The target is a GIY-YIG nuclease family protein from Sphingobacterium, and the binder is a nanobody. The site combines a face of the target's strands with neighboring helices and a loop near its C-terminus.

Target sequence: MNTYYIYISTDANRQFLQAGMTTDIQQIALLNRVVFLEMYTNQADAEKKLNELSFGRIVRERLVRKQNPNWLNLHLPIPNNKKAAVYA

Starting nanobody: QVKLQESGGGLVQPGGSLRLSCASSVPISRFILMGWYRQAPGKQRELVAGITRVGRTSYADSVKGRFTISRDDAKNTVFLQMNSLTTEDTAVYYCNAILVRLREAYEYWGQGTQVTVSS

Computed backbone of the complex, before any changes:
Amino acid sequence: MNTYYIYISTDANRQFLQAGMTTDIQQIALLNRVVFLEMYTNQADAEKKLNELSFGRIVRERLVRKQNPNWLNLHLPIPNNKKAAVYA
Amino acid sequence: QVKLQESGGGLVQPGGSLRLSCASSVPISRFILMGWYRQAPGKQRELVAGITRVGRTSYADSVKGRFTISRDDAKNTVFLQMNSLTTEDTAVYYCNAILVRLREAYEYWGQGTQVTVSS
């Protein structure tokens, strides 16, 4: 059985929001910034989601704002330096 | 070296509950994805539930509403709460984690824990 990944990728300035689908997590690792990721076990459901996201940038942007409001890049570890702000 | 260790499997009656744990030897915040897969005898391994670094969860249709994946970053552990179990849930359950580093994905698996639902 395949896991189907639905993703939204972008650039540092959010000039594009590109939706895609793949069964290969290596393809996701090659993207610069991933701001949305969801898994499906059913290809038809994944394709329906991808088609929904293709309606326009506003649809993709609303989804990202709702699910990842800080626009974190999922490729980067969560910052943990707040505990290290010891001084000054 | 990343190591994942599942626990919490066992024998349970239909309608019962179990909670699986997956302890990681490294902080789980390093993984883009963690999840649970299962494999019943004679079947292919299938995704049960997944959780992203930011807490977005995903479920197979067959378990939605009955199973809940969660994470505790302080304990480096991911959980699967399994409720309303049926004999169809009998399988070996595997913890899975994916690390993305330098444009490559690295996949890690636990050894699995047996869940048996039987009267």

The nanobody's first binding loop, CDR1, rests on the strands around target Leu37 and Met39. CDR2 reaches the loop around target Leu74, and CDR3 meets the helix spanning target Ile25 to Leu30. Numbering is sequential rather than by an antibody scheme, and every swap is in the nanobody. Each mutant is compared with its parent, the best design so far. All structures and binding outcomes here are computer predictions, not laboratory measurements.

## Mutant 1: positions 33 and 103

The swaps are Leu33 to Val and Arg103 to Ile. Leu33 touches target Tyr5, Leu37 and Met39, while Arg103 hydrogen-bonds to the target's Leu30 backbone and Asn32. The prediction is a probable impairment, so the parent stays. Val33 reaches only Met39, and Ile103 touches Leu30 but forms neither bond. Either loss could be responsible.

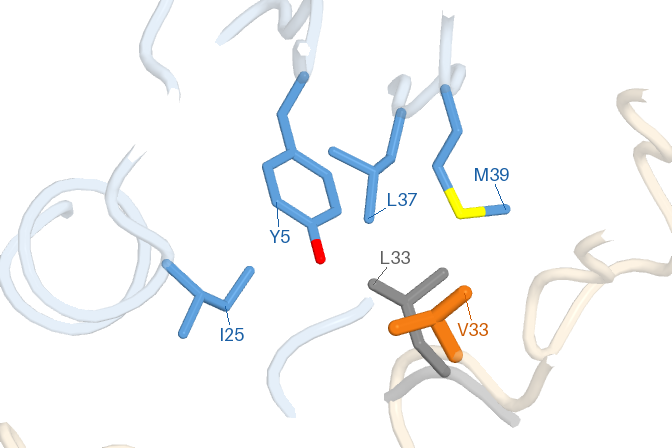
Leu33 to Val near target Tyr5, Leu37 and Met39, with the old side chain gray, the new one orange and target residues blue. Each close-up shows one of several predicted models, with close polar atoms joined by dashes; the description keeps to bonds found in a majority of the models.

## Mutant 2: positions 56, 98 and 103

This mutant combines Arg56 to Asn, Ile98 to Pro and Arg103 to Tyr. The old residues respectively form a salt bridge with target Glu38, touch target Ile25 and bond to the target's Leu30 backbone. Grafting these swaps onto the parent is predicted to loosen its grip greatly. No reliable bound arrangement emerges, so the cause is uncertain, although proline may distort the base of CDR3.

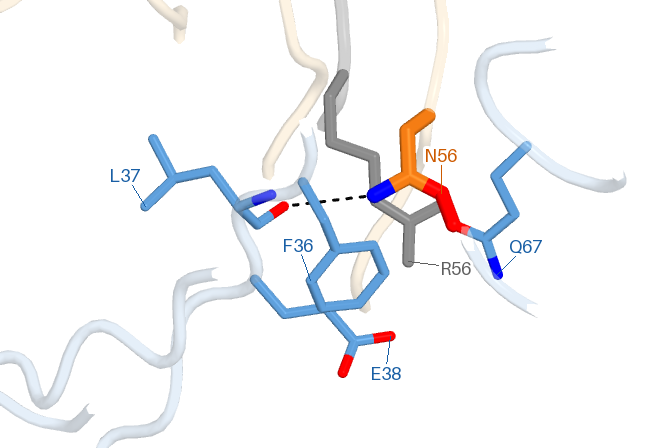
Arg56 to Asn near target Phe36, Glu38 and Gln67.

## Mutant 3: positions 53 and 54

CDR2 receives Arg53 to Trp and Val54 to Tyr. Arg53 hydrogen-bonds to the target backbone at Leu74 and Leu76, and Val54 touches target Leu72 and Leu74. In the modelled complex, this mutant binds about as favorably as the parent, which stays. Trp53 keeps the Leu74 bond and Tyr54 adds one to the target's Leu37 backbone, but binder Ile32 loses Leu37. Gains and losses may cancel.

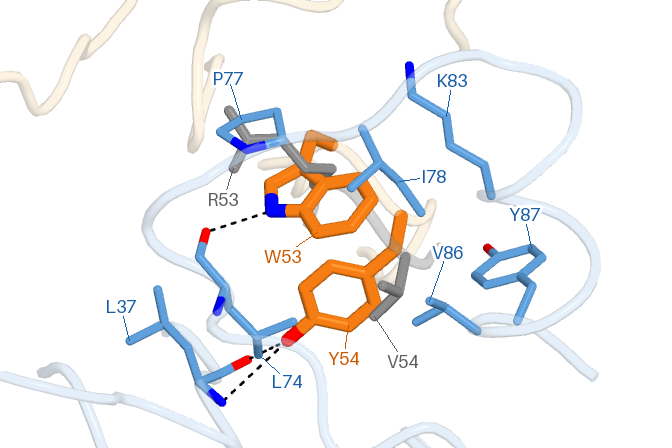
Arg53 to Trp and Val54 to Tyr near target Leu37, Leu74, Pro77 and Ile78.

## Mutant 4: positions 98 and 104

CDR3 receives Ile98 to Val and Glu104 to Ile. Ile98 rests against target Ile25, while Glu104 only grazes target Gln26 and Ala29. The computed result is a probable wash, and neither swap is kept. Valine still reaches Ile25 and position 104 stays peripheral, which may explain the tolerance.

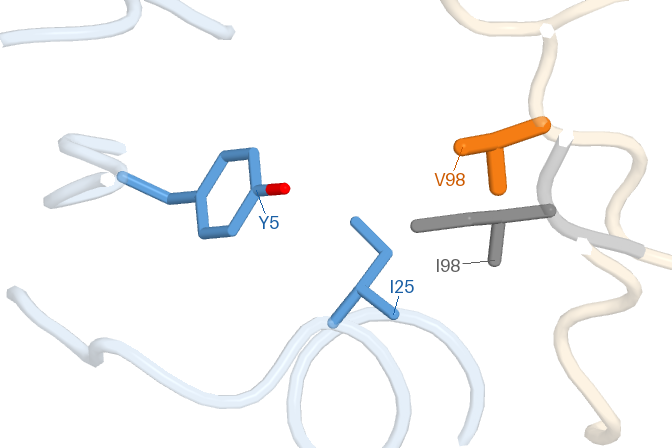
Ile98 to Val near target Tyr5 and Ile25.

## Mutant 5: positions 32, 53 and 58

The swaps are Ile32 to Val, Arg53 to His and Ser58 to Gly. Ile32 bridges target Leu37 and Leu74, Arg53 lies along the target loop, and Ser58 hydrogen-bonds to the target's Met39 backbone. Together they are predicted to weaken the parent's grip severely. The complex is too uncertain to read contacts from, but shortening three interface side chains may remove too much support.

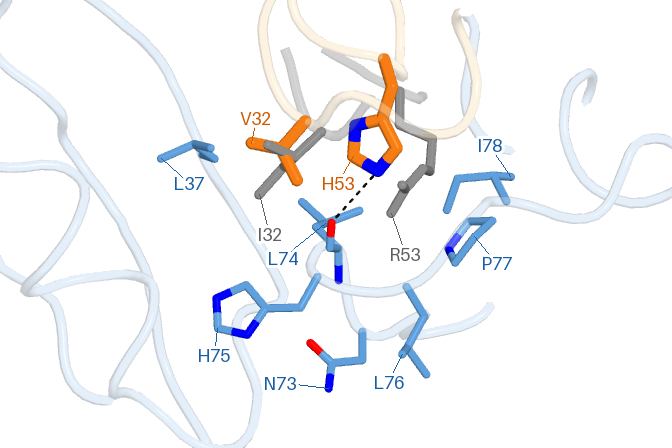
Arg53 to His and Ile32 to Val near target Leu37, Leu74 and Leu76.

## Mutant 6: position 29

Ser29 to Arg changes a CDR1 residue that brushes target Pro77 and Ile78. The mutant is computed to bind about as well as the parent and is set aside. Arginine extends toward target Asn80, but its contacts remain faint, probably too faint to matter.

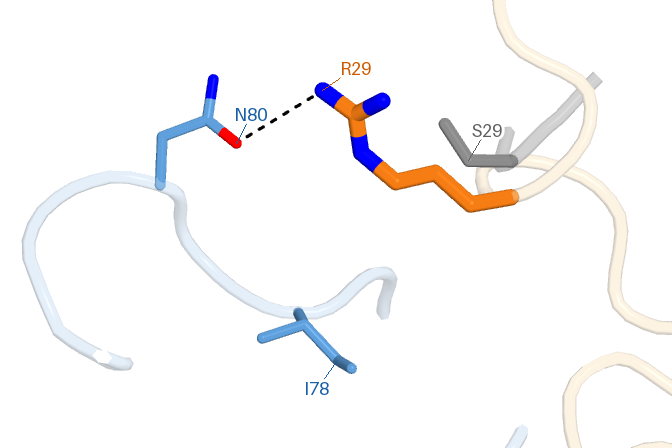
Ser29 to Arg near target Ile78 and Asn80.

## Mutant 7: position 53

Arg53 to Asn shortens a residue that lies against target Leu76, Pro77 and Ile78 and bonds to that loop's backbone. The prediction is a probable improvement, and this mutant becomes the parent. Asn53 keeps the hydrogen bond to the target's Leu74 backbone and nestles against Leu74 and Ile78. Binder Ser29 also gains a backbone-to-backbone hydrogen bond with Ile78. The compact amide may preserve the useful bond while leaving room for the target loop to settle against CDR1.

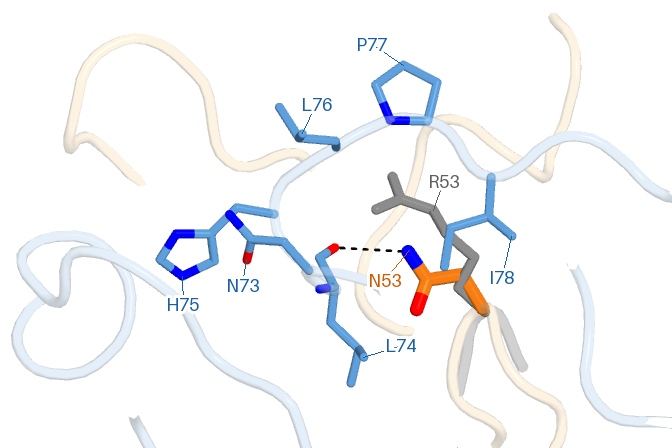
Arg53 to Asn beside the target loop from Asn73 to Ile78.

## Mutant 8: positions 33 and 103

The swaps are Leu33 to Gly and Arg103 to Gly. In this parent, Leu33 touches target Tyr5 and Met39, and Arg103 touches target Leu30. Adding the pair greatly loosens the predicted grip. Both glycines hardly reach the target. Lost packing and a more flexible backbone are plausible causes, though the two swaps cannot be separated.

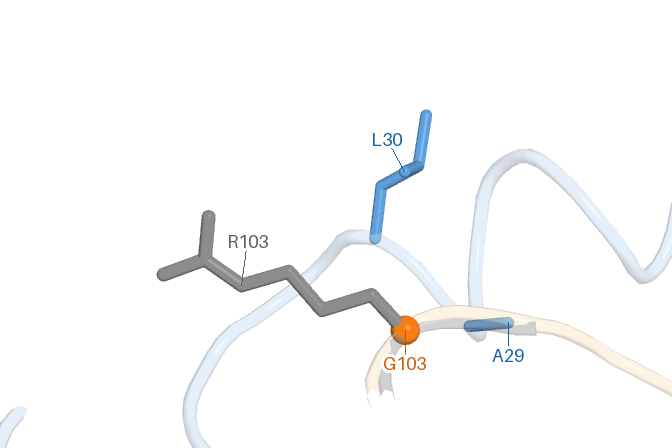
Arg103 to Gly near target Ala29 and Leu30.

## Mutant 9: positions 54 and 104

Val54 to Ile comes with Glu104 to Arg. Val54 touches target Leu74, and Glu104 skims target Gln26 and Ala29. In the modelled complex, this mutant binds more favorably than the parent and replaces it. Ile54 adds contact with target Asn68, while Arg104 remains peripheral. The extra methyl group may fill space better, but the charge reversal could also contribute.

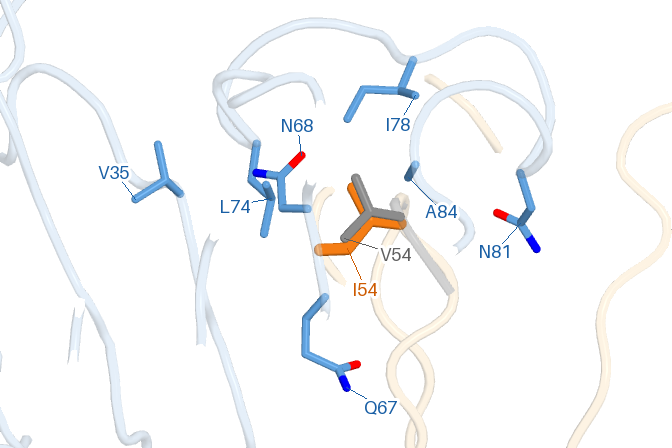
Val54 to Ile near target Asn68, Leu74 and Ile78.

## Mutant 10: positions 33 and 58

The swaps are Leu33 to Ile and Ser58 to Val. Leu33 covers target Tyr5, Leu37 and Met39, and Ser58 bonds to the Met39 backbone. The predicted effect is a probable wash, so the parent stays. Ile33 keeps all of leucine's partners. Val58 has no hydroxyl to make the bond, but its new contact with target Tyr40 may compensate.

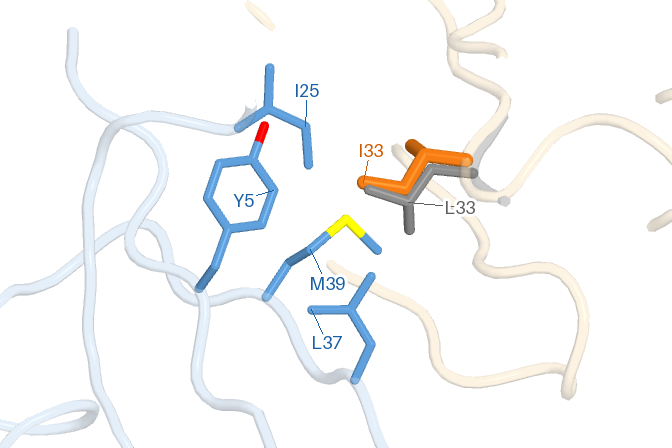
Leu33 to Ile near target Tyr5, Leu37 and Met39.

## Mutant 11: positions 34, 53 and 54

Met34 to Leu accompanies two reversions, Asn53 to Arg and Ile54 to Val. Met34 has no steady target contact, while Asn53 and Ile54 both touch target Leu74. Grafting these swaps onto the parent loosens its predicted grip. Arg53 makes more hydrogen bonds to the target loop, yet binder Ser29 loses its backbone bond to target Ile78. This mirrors mutant 7 and suggests that how the loop sits matters more than extra side-chain bonds.

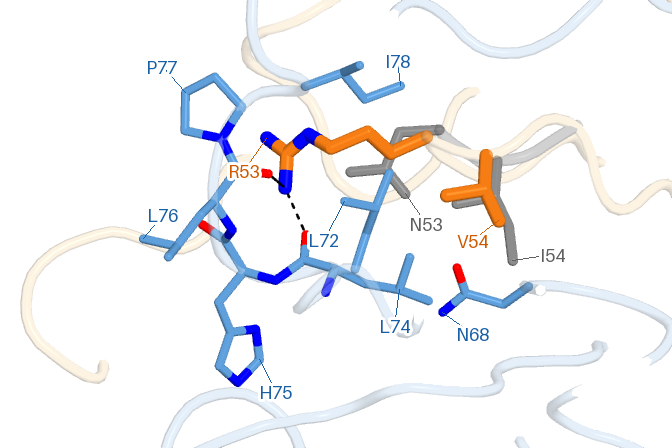
Asn53 to Arg and Ile54 to Val near target Asn68, Leu74, Leu76 and Ile78.

## Mutant 12: positions 54 and 103

The swaps are Ile54 to Leu and Arg103 to Lys. Ile54 touches target Asn68 and Leu74, and Arg103 bonds to the target's Leu30 backbone. Modelled binding is about as favorable as the parent's, and neither swap is kept. Both replacements preserve those contacts, with Leu54 adding target Ile78 and Lys103 bonding to target Asn32. Similar chemistry apparently does a similar job.

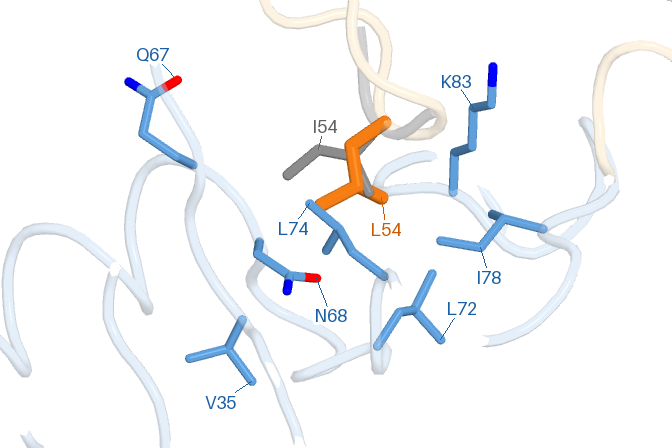
Ile54 to Leu near target Asn68, Leu74 and Ile78.

## Mutant 13: position 52

Thr52 to Val exchanges a hydroxyl for a methyl group in a CDR2 residue touching target Leu37. The prediction is a probable wash, leaving the parent in place. Val52 keeps Leu37 and adds target Leu74. The two side chains have nearly the same shape, which may count for more here than polarity.

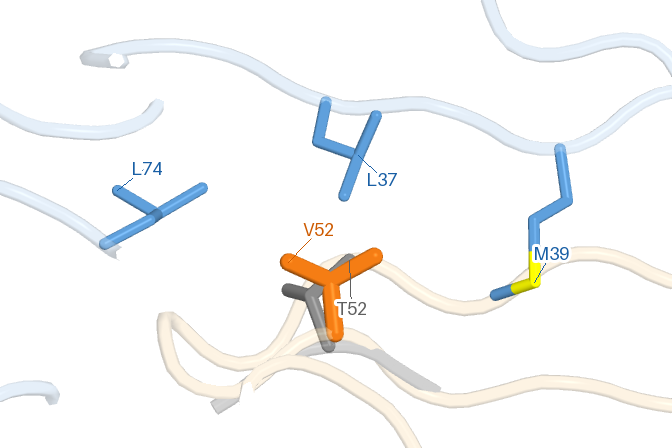
Thr52 to Val near target Leu37, Met39 and Leu74.

## Mutant 14: position 32

Ile32 to Arg changes the CDR1 residue lying against target Leu37 and Leu74. This swap alone is predicted to loosen the parent's grip greatly. Arg32 keeps both partners and bonds to the target's Leu74 backbone and His75, but binder Leu47 loses target Met39, and binder Thr52 loses Leu37. Fitting a long, charged side chain into a hydrophobic patch probably costs more than the new bonds repay.

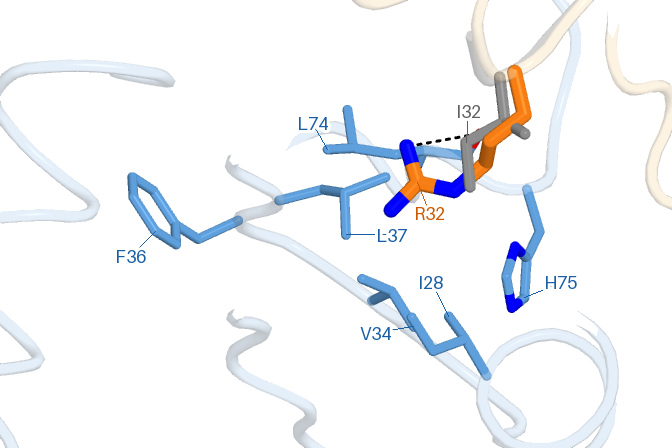
Ile32 to Arg near target Leu37, Leu74 and His75.

## Mutant 15: positions 32, 50 and 58

This mutant combines Ile32 to Met, Gly50 to Asn and Ser58 to Asn. Ile32 touches target Leu37 and Leu74, Gly50 scarcely reaches target Met39, and Ser58 bonds to the Met39 backbone. In the computed complex, it binds far less favorably than the parent. Met32 adds target Ile25 and Ile28, and Asn50 meets Met39, but Asn58 loses the backbone bond. Binder framework residues Tyr37, Gln44 and Leu47 also lose contacts, suggesting that the added bulk shifts the nanobody.

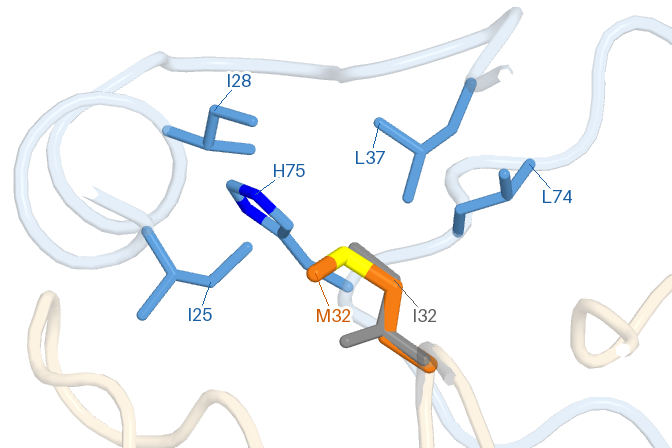
Ile32 to Met near target Ile25, Ile28, Leu37 and Leu74.

## Mutant 16: positions 29 and 30

CDR1 receives Ser29 to Asn and Arg30 to Trp. Ser29 pairs with the backbone of target Ile78, and Arg30 grazes target Pro77. A probable wash is predicted, and the parent stays. Asn29 keeps the pairing and adds another bond to Ile78, while Trp30 leans on Pro77. These extra contacts do not explain the unchanged outcome.

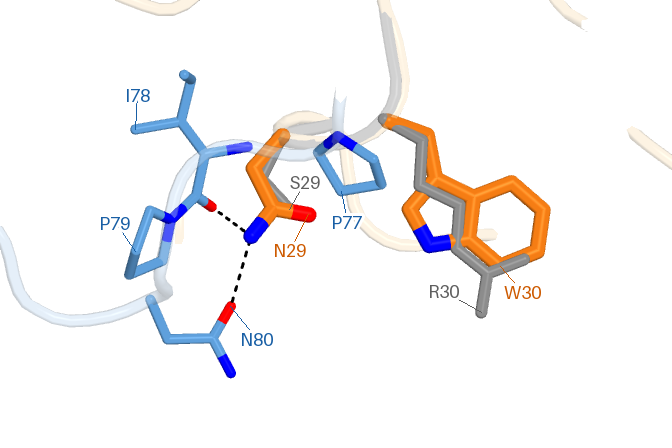
Ser29 to Asn and Arg30 to Trp near target Pro77 and Ile78.

## Mutant 17: positions 98 and 105

CDR3 receives Ile98 to Phe and Ala105 to Tyr. Both old residues touch target Ile25, and Ala105 also touches target Gln26. Grafting the pair onto the parent weakens its modelled grip. Phe98 keeps Ile25, and Tyr105 adds target Ile28, Ala29 and His75. However, binder Ser29 loses its bond to target Ile78, and binder Leu33 loses target Tyr5. One or both rings may wedge the surfaces apart elsewhere.

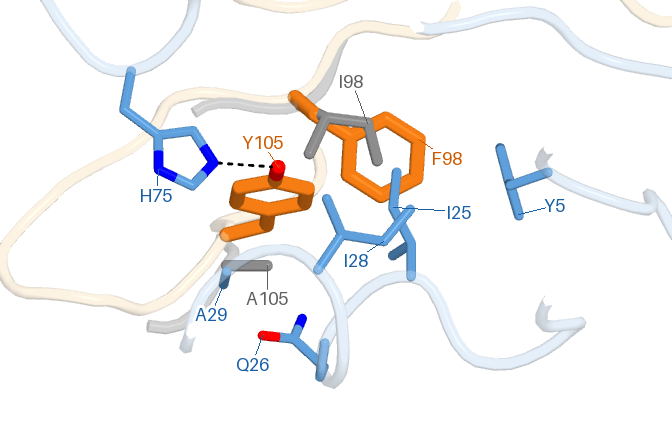
Ala105 to Tyr and Ile98 to Phe near target Tyr5, Ile25 and His75.

## Mutant 18: positions 29, 56 and 100

The swaps are Ser29 to Arg, Arg56 to Thr and Val100 to Thr. Ser29 pairs with target Ile78, Arg56 engages target Phe36, Glu38 and Gln67, and Val100 touches target Ala29 and His75. This mutant is computed to bind more favorably and becomes the parent.

Arg29 keeps the backbone pairing and lies against target Ile78 and Asn80. Thr56 gives up the Glu38 salt bridge but still bonds to Gln67. Thr100 retains valine's packing and adds a hydrogen bond to His75. Any of the three may contribute, although Ser29 to Arg alone makes little predicted difference in an earlier parent.

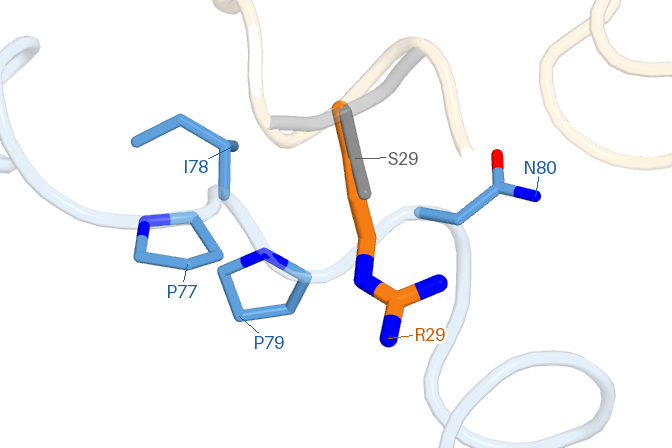
Ser29 to Arg beside the target loop from Pro77 to Asn80.

## Mutant 19: positions 33 and 51

Leu33 to Tyr comes with Ile51 to Leu. Leu33 covers target Tyr5, Leu37 and Met39, while Ile51 only brushes Met39. The prediction is a probable impairment, and a large one. Leu51 stays marginal, and Tyr33 retains only Met39. The ring probably fits poorly where leucine sits, though an effect from position 51 cannot be excluded.

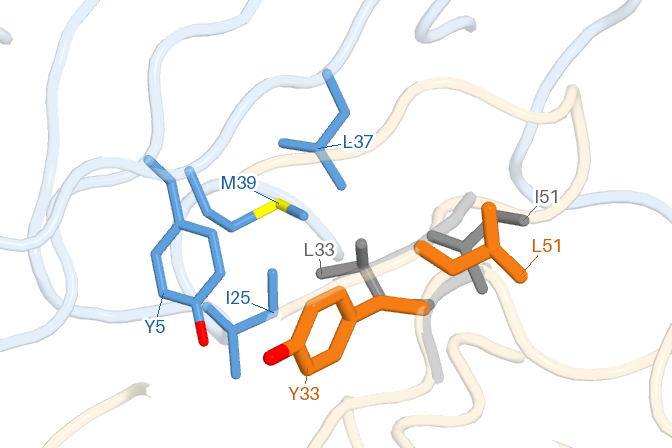
Leu33 to Tyr and Ile51 to Leu near target Tyr5, Leu37 and Met39.

## What the predictions favor

The best design is mutant 18, predicted to bind far better than the starting nanobody, with a confidently modelled interface. It carries Ser29 to Arg, Arg53 to Asn, Val54 to Ile, Arg56 to Thr, Val100 to Thr and Glu104 to Arg.

Final nanobody: QVKLQESGGGLVQPGGSLRLSCASSVPIRRFILMGWYRQAPGKQRELVAGITNIGTTSYADSVKGRFTISRDDAKNTVFLQMNSLTTEDTAVYYCNAILTRLRRAYEYWGQGTQVTVSS

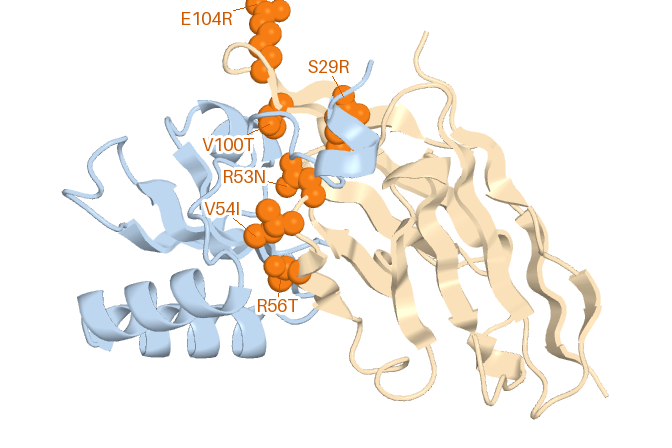
The final complex, with the target pale blue, the binder pale orange and side chains that differ from the start as orange spheres.

The predictions favor medium-sized aliphatic side chains at binder positions 32 and 33, covering target Tyr5, Leu37, Met39 and Leu74. Along the target loop, they favor a compact Asn53, isoleucine or leucine at 54, and a backbone bond from position 29 to target Ile78. Against the helix, the favored designs have isoleucine or valine at 98, alanine at 105, and arginine or lysine at 103 to reach the target's Leu30 backbone. Threonines at 56 and 100 supply hydrogen bonds, though they are tested only in combination.

The predictions argue most directly against arginine at 32. Combined swaps also caution against small or aromatic residues at 33, proline at 98, and added bulk at 50, 98 or 105. Extra contacts at one position tend not to be favored when they displace the central hydrophobic packing or the backbone pairing with the target loop.